Client: Which surface of superoxide dismutase does this minibinder cover?

The target sequence is MIKFKSLPYSKNTLQPTITKDTIDFHYDKHHKGYVDKLNKFIEGTPYESLSLEDIIKKSYISKDTKIFNNAAQIWNHDFYWDSIRKKIIIDDLNVNELDKNKQSENLDKDILMQNKSPKENPPPGDLLNKINEDFNSFEEFYKKFVETGVTLFGSGWIWLVQNPNTKKLEIMQTYNADSPMLHNKIAILTIDVWEHAYYIDYKNDRLSYLENVIKFHLNWDFAKNNIKL

The starting binder is SDEELEELLLDLDTDDLLGEEIQLSELTPENQAEFQAAVAARGGNMSPEEQQNYLRTLYIRGLREEAAERLARRRQ

The predicted pose of the binder on its target:
Amino acid sequence: MIKFKSLPYSKNTLQPTITKDTIDFHYDKHHKGYVDKLNKFIEGTPYESLSLEDIIKKSYISKDTKIFNNAAQIWNHDFYWDSIRKKIIIDDLNVNELDKNKQSENLDKDILMQNKSPKENPPPGDLLNKINEDFNSFEEFYKKFVETGVTLFGSGWIWLVQNPNTKKLEIMQTYNADSPMLHNKIAILTIDVWEHAYYIDYKNDRLSYLENVIKFHLNWDFAKNNIKL
Amino acid sequence: SDEELEELLLDLDTDDLLGEEIQLSELTPENQAEFQAAVAARGGNMSPEEQQNYLRTLYIRGLREEAAERLARRRQ
Repeated sequence: MIKFKSLPYSKNTLQPTITKDTIDFHYDKHHKGYVDKLNKFIEGTPYESLSLEDIIKKSYISKDTKIFNNAAQIWNHDFYWDSIRKKIIIDDLNVNELDKNKQSENLDKDILMQNKSPKENPPPGDLLNKINEDFNSFEEFYKKFVETGVTLFGSGWIWLVQNPNTKKLEIMQTYNADSPMLHNKIAILTIDVWEHAYYIDYKNDRLSYLENVIKFHLNWDFAKNNIKL
Repeated sequence: SDEELEELLLDLDTDDLLGEEIQLSELTPENQAEFQAAVAARGGNMSPEEQQNYLRTLYIRGLREEAAERLARRRQ
């Protein structure tokens, strides 16, 4: 039986970017709906004893479409709620902590002059260096991530992924329930671009939803933990 | 009630249309234009499956838009 995972924060934590009303529908209706449907569909089948990831992979190969769609959407939504967090402003990060790293201060000054750090919600230094390396700058990463979301026509997900062969970070999109694990990519972060993720707050303005989430809410600690060395 | 209707329409999702084919003519004129613009932007590189996914999304959006307009008219 697949568990309905608790939200990592309260439903009002992401306001005003994502309101409690949106979370009420997205988590309690859509995400919970996938869990309830999956558990119903796998009852009495060989899938019933498998992990969520094994259900996804096996149902994908076997073309058990209803099982696959619900299982993959559970995984994608679990990953989505962990991929975003409370808005963080530089003052909230304690400017004195940024200054206390004297060696990092000299290195951070060079990084700021060459590879600009975002003012809002900066990645940790090593991850920022990797983003600057793999995308040429954080600004180019930001532009590409937003563009990938707005050019996904219909329902789907955008992802920051790692290529396990090159170790480089890449951006990809997937339609519907599809997931990076089926394409030999390591998921690092995701943003849900199904209209159920933003329609209450933004209607058809996916651009504003993406800009606000990517600028203020990416969980860079979660991202760092997902990267393979 | 109006609130119940709006919640029902917000609860709709493209998952509810899986396996159904949506025709372009079933969209509002504005959403037909949006679909055509998306196809043009892809230079014809939108697969039949991608097209149906977008048609379903625009169909659900059109239903939500119509419901909102009907509720607004009833309140006047």

Consultant: It covers a patch of target helices around His30, Tyr34, Glu195 and His196, extending to Phe153 and Ser155 in a loop and Tyr175 on a strand. The structures and outcomes here are all predictions, with no measured affinities behind them.

Client: The first step gives the binder phenylalanine in place of Thr14 and leucine in place of Asn53. How does it fare?

Consultant: It is a predicted loss. Thr14 originally hydrogen-bonds to target Ser155, while Asn53 skims Gly154, Tyr175 and Asn176. Neither new side chain can hydrogen-bond, but the variant has no reliable placement and the two effects cannot be separated. The starting design remains the incumbent, the best so far.

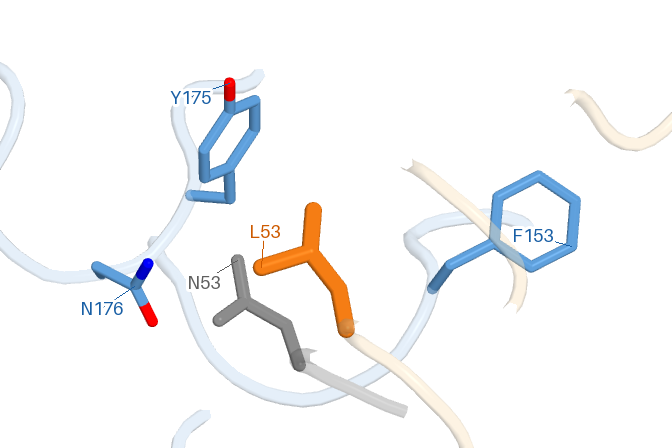
Leucine in place of Asn53 near Phe153, Tyr175 and Asn176, with old side chains gray, new ones orange and target residues blue. These views use one predicted model apiece and draw its polar contacts as dashes; the discussion ignores those that don't recur across predictions.

Client: What about alanine in place of Leu18?

Consultant: The prediction is essentially level, so the incumbent stays. This loop leucine only grazes target Asn69 and alanine makes no consistent contact, suggesting the leucine contributes little.

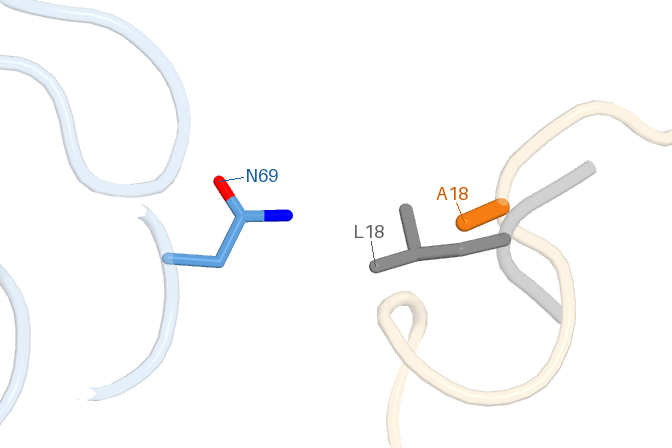
Alanine in place of Leu18, with target Asn69.

Client: And isoleucine in place of Arg61?

Consultant: That brings a predicted loss and is dropped. From the binder's third helix, Arg61 forms a salt bridge with target Glu195 and rests against Asn204. Isoleucine cannot pair with the acid, which may be why no dependable binding arrangement emerges.

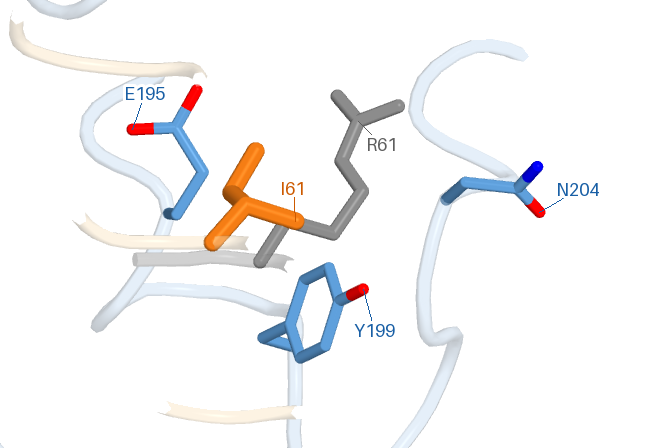
Isoleucine in place of Arg61, with target Glu195, Tyr199 and Asn204.

Client: Tryptophan in place of Ala38?

Consultant: The predicted loss is large, and alanine stays. Ala38, in the second helix, sits against target Phe153. A bulky indole probably has no room there, though the variant's placement is too uncertain to show a clash.

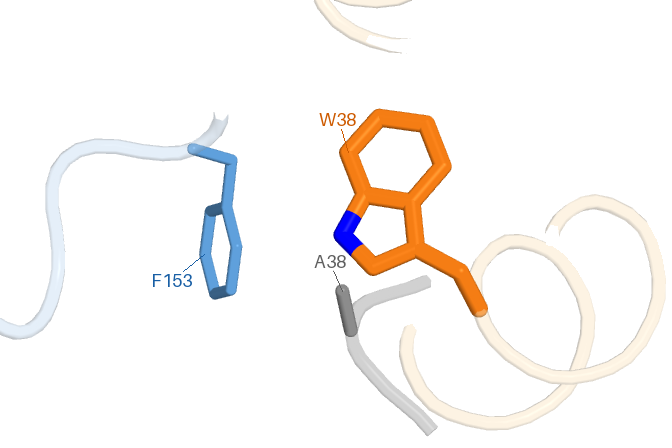
Tryptophan in place of Ala38, with target Phe153.

Client: How does threonine in place of Arg61 do?

Consultant: It is rejected with a large predicted loss, again without a trustworthy placement. Threonine is polar but short and neutral, so polarity alone apparently cannot replace the salt bridge to target Glu195.

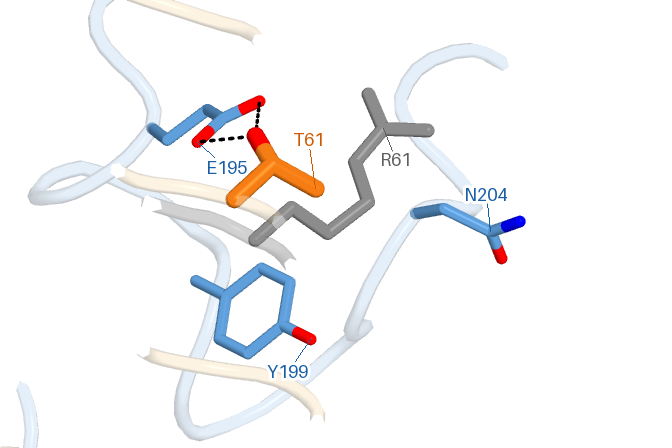
Threonine in place of Arg61, with target Glu195, Tyr199 and Asn204.

Client: Next come arginine in place of Leu10 and glycine in place of Asp11.

Consultant: Together they give a large predicted gain and become the incumbent. Both lie in the first helix. Leu10 rests against target Ile200; arginine keeps that contact, adds Phe25 and forms a salt bridge with Asp21. Its long stem can cover nonpolar surface while its tip reaches the acid. Position 11 stays in light contact with target Phe25 and His30, and binder Glu7 now pairs with target Lys29. This step cannot divide the credit.

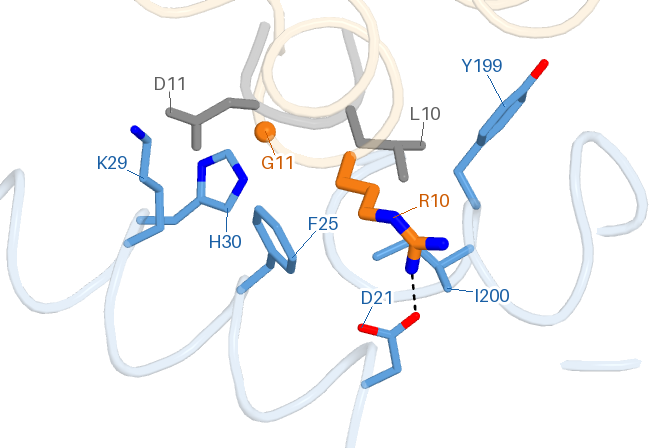
Arginine in place of Leu10 and glycine in place of Asp11, with target Asp21, Phe25, Lys29, His30, Tyr199 and Ile200.

Client: What happens with leucine in place of Glu50?

Consultant: A large predicted loss rules it out. Glu50, in the third helix, hydrogen-bonds to target Tyr175. Leucine lies against that tyrosine but cannot accept a hydrogen bond, which likely accounts for the cost.

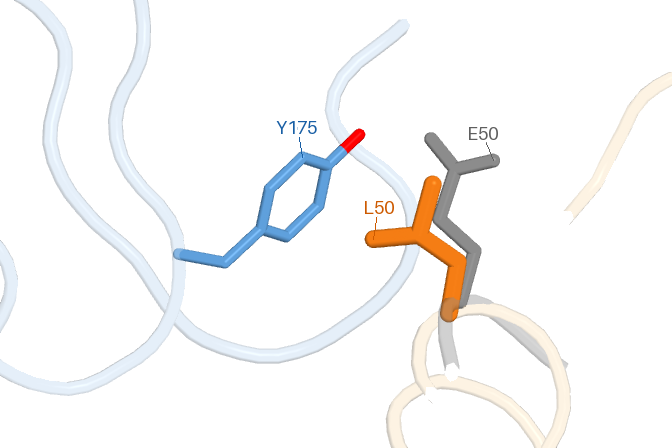
Leucine in place of Glu50, with target Tyr175.

Client: And glutamate in place of Leu18?

Consultant: This is a predicted gain, carried into the incumbent. Where leucine brushes target Asn69 and Asn176, glutamate makes a salt bridge with Lys37, plausibly supplying a charge that alanine could not. Nearby, the binder's Gly11 backbone and Asp16 engage target Lys29 as Glu7 lets go, and binder Asp15 hydrogen-bonds to target His30.

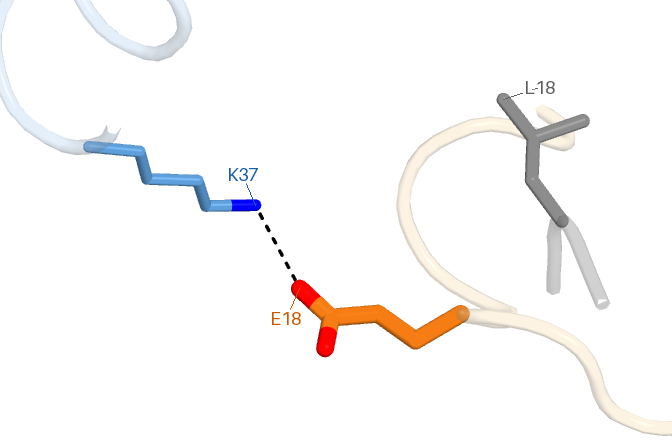
Glutamate in place of Leu18, with target Lys37 and the old binder overlaid on the new pose.

Client: Suppose we take leucine in place of Arg10 and methionine in place of Thr57?

Consultant: The pair comes out as a predicted loss and is set aside. Methionine meets target Gly154 and Glu195 just as threonine does. Leucine still covers Phe25 and Ile200 but gives up the Asp21 salt bridge, and the backbone hydrogen bonds of binder Gly11 disappear. The missing charge is a plausible cause, though methionine may contribute.

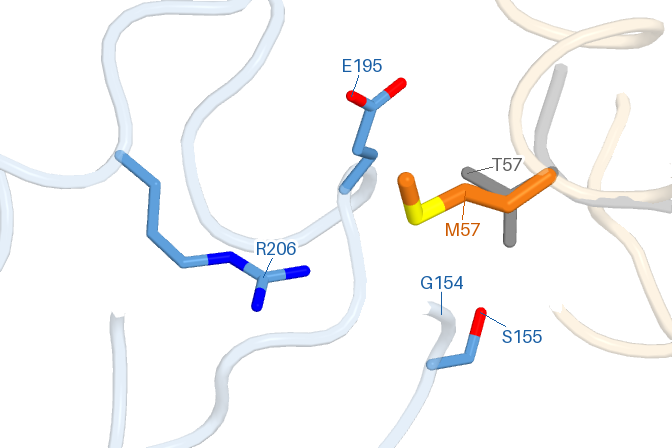
Methionine in place of Thr57, with target Gly154, Ser155, Glu195 and Arg206.

Client: What of histidine in place of Arg10?

Consultant: Arginine stays, since this is a predicted loss. Histidine lies against target Phe25 and Ile200 and its backbone bonds to His30, yet the Asp21 bridge and binder Gly11's hydrogen bonds go. As a lone replacement, it suggests that arginine's reach and charge matter.

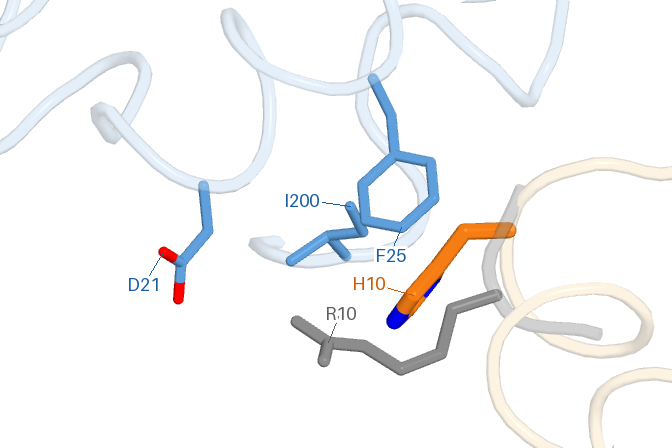
Histidine in place of Arg10, with target Asp21, Phe25 and Ile200.

Client: Leucine in place of Asp13?

Consultant: That produces a large predicted loss and is discarded. This loop aspartate hydrogen-bonds to both the side chain and backbone of target His196. Leucine leans on Tyr199 instead, the binder shifts, and its Gly11 and Thr14 lose their former hydrogen bonds. Asp13 seems to hold the loop in position.

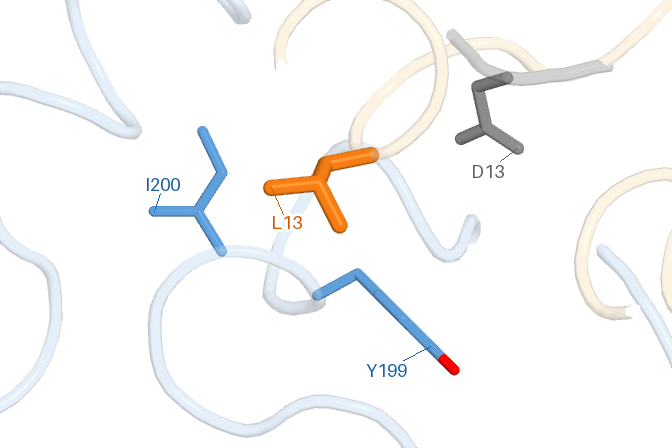
Leucine in place of Asp13, with target Tyr199 and Ile200 and the old binder overlaid on the new pose.

Client: How about phenylalanine in place of Glu50?

Consultant: The incumbent holds, as the predicted loss is large. The ring contacts target Phe153 and Tyr175 but, like leucine, forfeits the hydrogen bond to Tyr175. Binder Asn53 also loses its bonds to the target backbone. Extra nonpolar contact appears a poor exchange here.

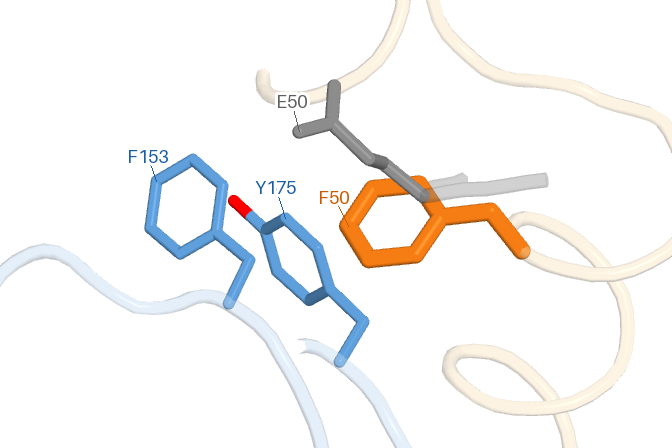
Phenylalanine in place of Glu50, with target Phe153 and Tyr175.

Client: Now tyrosine in place of Asn53, with leucine in place of Glu65.

Consultant: They yield a large predicted loss, and neither is kept. In the incumbent, Asn53's small amide hydrogen-bonds to the backbone of target Phe153 and Ser155. Tyrosine lies against Asn176 and Trp194 instead, while position 65 loses its faint contact with Tyr199. The lost hydrogen bonds look the likelier cause, but neither replacement is isolated.

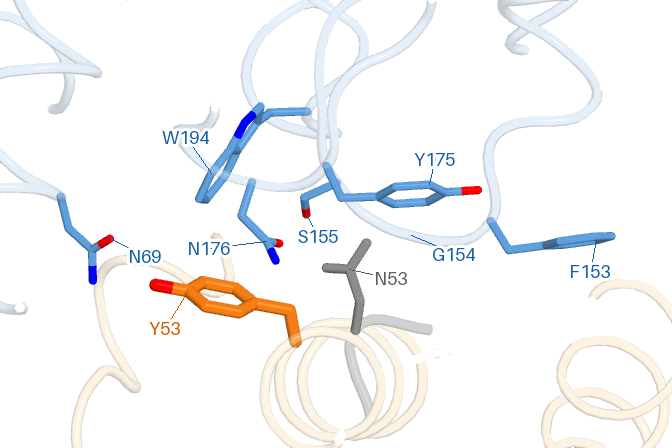
Tyrosine in place of Asn53, with target Asn69, Phe153, Gly154, Ser155, Tyr175, Asn176 and Trp194.

Client: And glutamine in place of Ala41, plus glutamine in place of Glu65?

Consultant: A predicted gain makes this the incumbent. Ala41, in the second helix, has no lasting target contact, and glutamine just reaches target Phe153. Position 65, in the third helix, grazes Tyr199 before and after. These marginal contacts do not explain the gain.

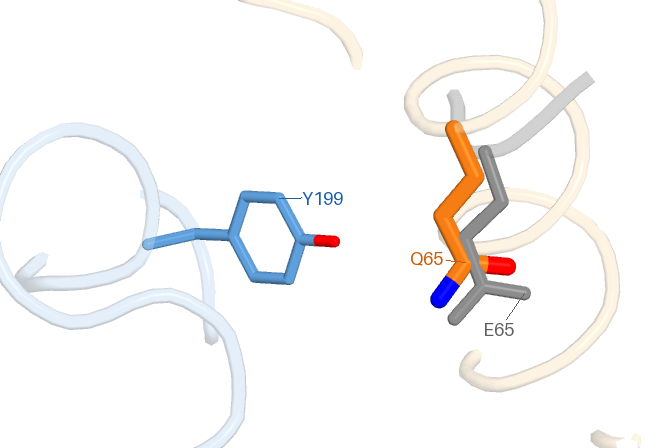
Glutamine in place of Glu65, with target Tyr199.

Client: What follows from tyrosine in place of Arg10 and asparagine in place of Leu12?

Consultant: A large predicted loss, so both are dropped. Tyrosine covers target Phe25 and Ile200 without a salt bridge to Asp21, echoing leucine and histidine. Position 12 remains peripheral, near target His30, and binder Thr14 loses its bond to target Ser155. Either replacement could contribute.

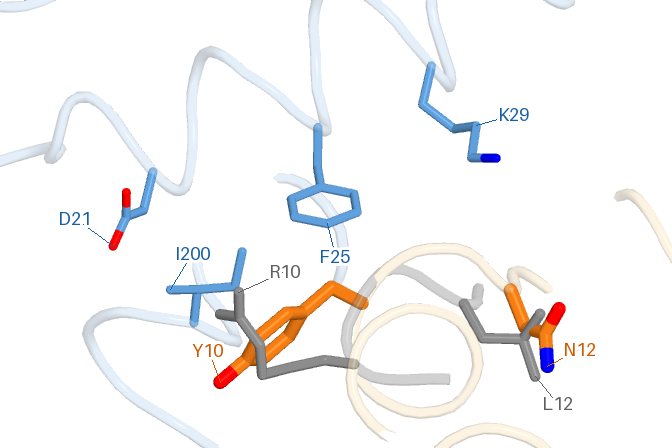
Tyrosine in place of Arg10 and asparagine in place of Leu12, with target Asp21, Phe25, Lys29 and Ile200.

Client: Methionine in place of Gly11, with glutamine in place of Asp15?

Consultant: The result is a large predicted loss, leaving the incumbent unchanged. Methionine trades glycine's backbone hydrogen bonds to target Lys29 and His30 for contact with Phe25 and Lys29. Glutamine keeps Trp194 but loses aspartate's bonds to His30 and Tyr34. Binder Asp13 loses backbone partners too, suggesting that the pair disrupts a shared polar network.

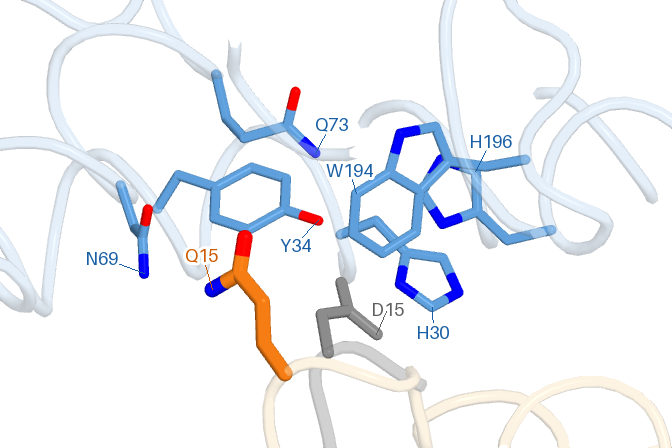
Glutamine in place of Asp15, with target His30, Tyr34, Asn69, Gln73, Trp194 and His196.

Client: And methionine in place of Arg42, with leucine in place of Arg61?

Consultant: This step shows a large predicted loss and is not adopted. Methionine preserves the contact with target Phe153, whereas leucine only skims Tyr199 and loses the Glu195 salt bridge. The earlier single replacements make position 61 the likelier cause.

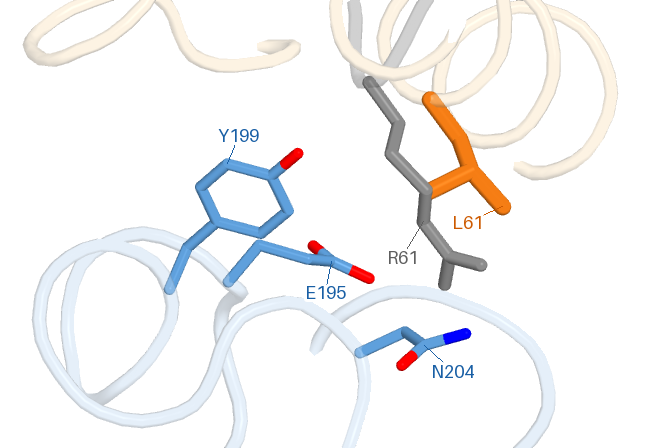
Leucine in place of Arg61, with target Glu195, Tyr199 and Asn204.

Client: Which design is best overall?

Consultant: The one carrying Arg10, Gly11, Glu18, Gln41 and Gln65, a large predicted gain over the start, with a confidently modelled interface.

Its sequence is SDEELEELLRGLDTDDLEGEEIQLSELTPENQAEFQAAVAQRGGNMSPEEQQNYLRTLYIRGLRQEAAERLARRRQ

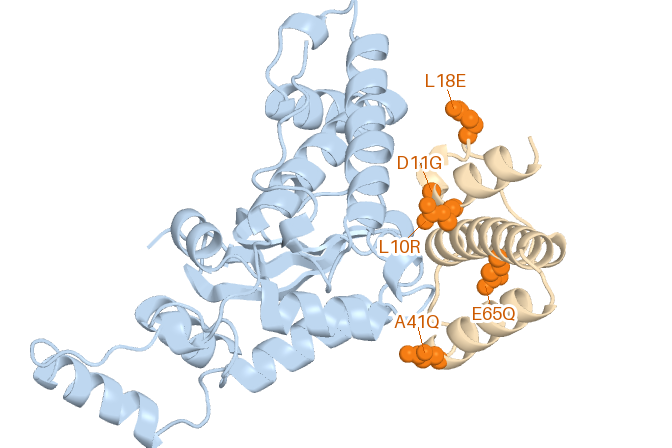
The final complex, with the target pale blue, the binder pale orange and side chains that differ from the start as orange spheres.

Client: So what does this target want from a binder?

Consultant: The predictions favor matched charges and hydrogen bonds. Binder Arg10 pairs with target Asp21, and binder Arg61 and Arg64 with target Glu195. Gly11 offers its backbone to target Lys29 and His30. The binder's loop uses Asp13 for target His196, Thr14 for Ser155, Asp15 for His30 and Tyr34, and Asp16 for Lys29. Glutamate is favored at 18, though its bridge to target Lys37 is not among the final model's main contacts.

Target Phe153 is covered by binder Ala38, Arg42, Met46 and Tyr54, with a small side chain preferred at 38. Target Tyr175 appears to want a hydrogen-bond acceptor such as binder Glu50. Avoid bulk at 38, giving up arginine at 10 or 61, and exchanging the acids at 13 or 50 for nonpolar side chains.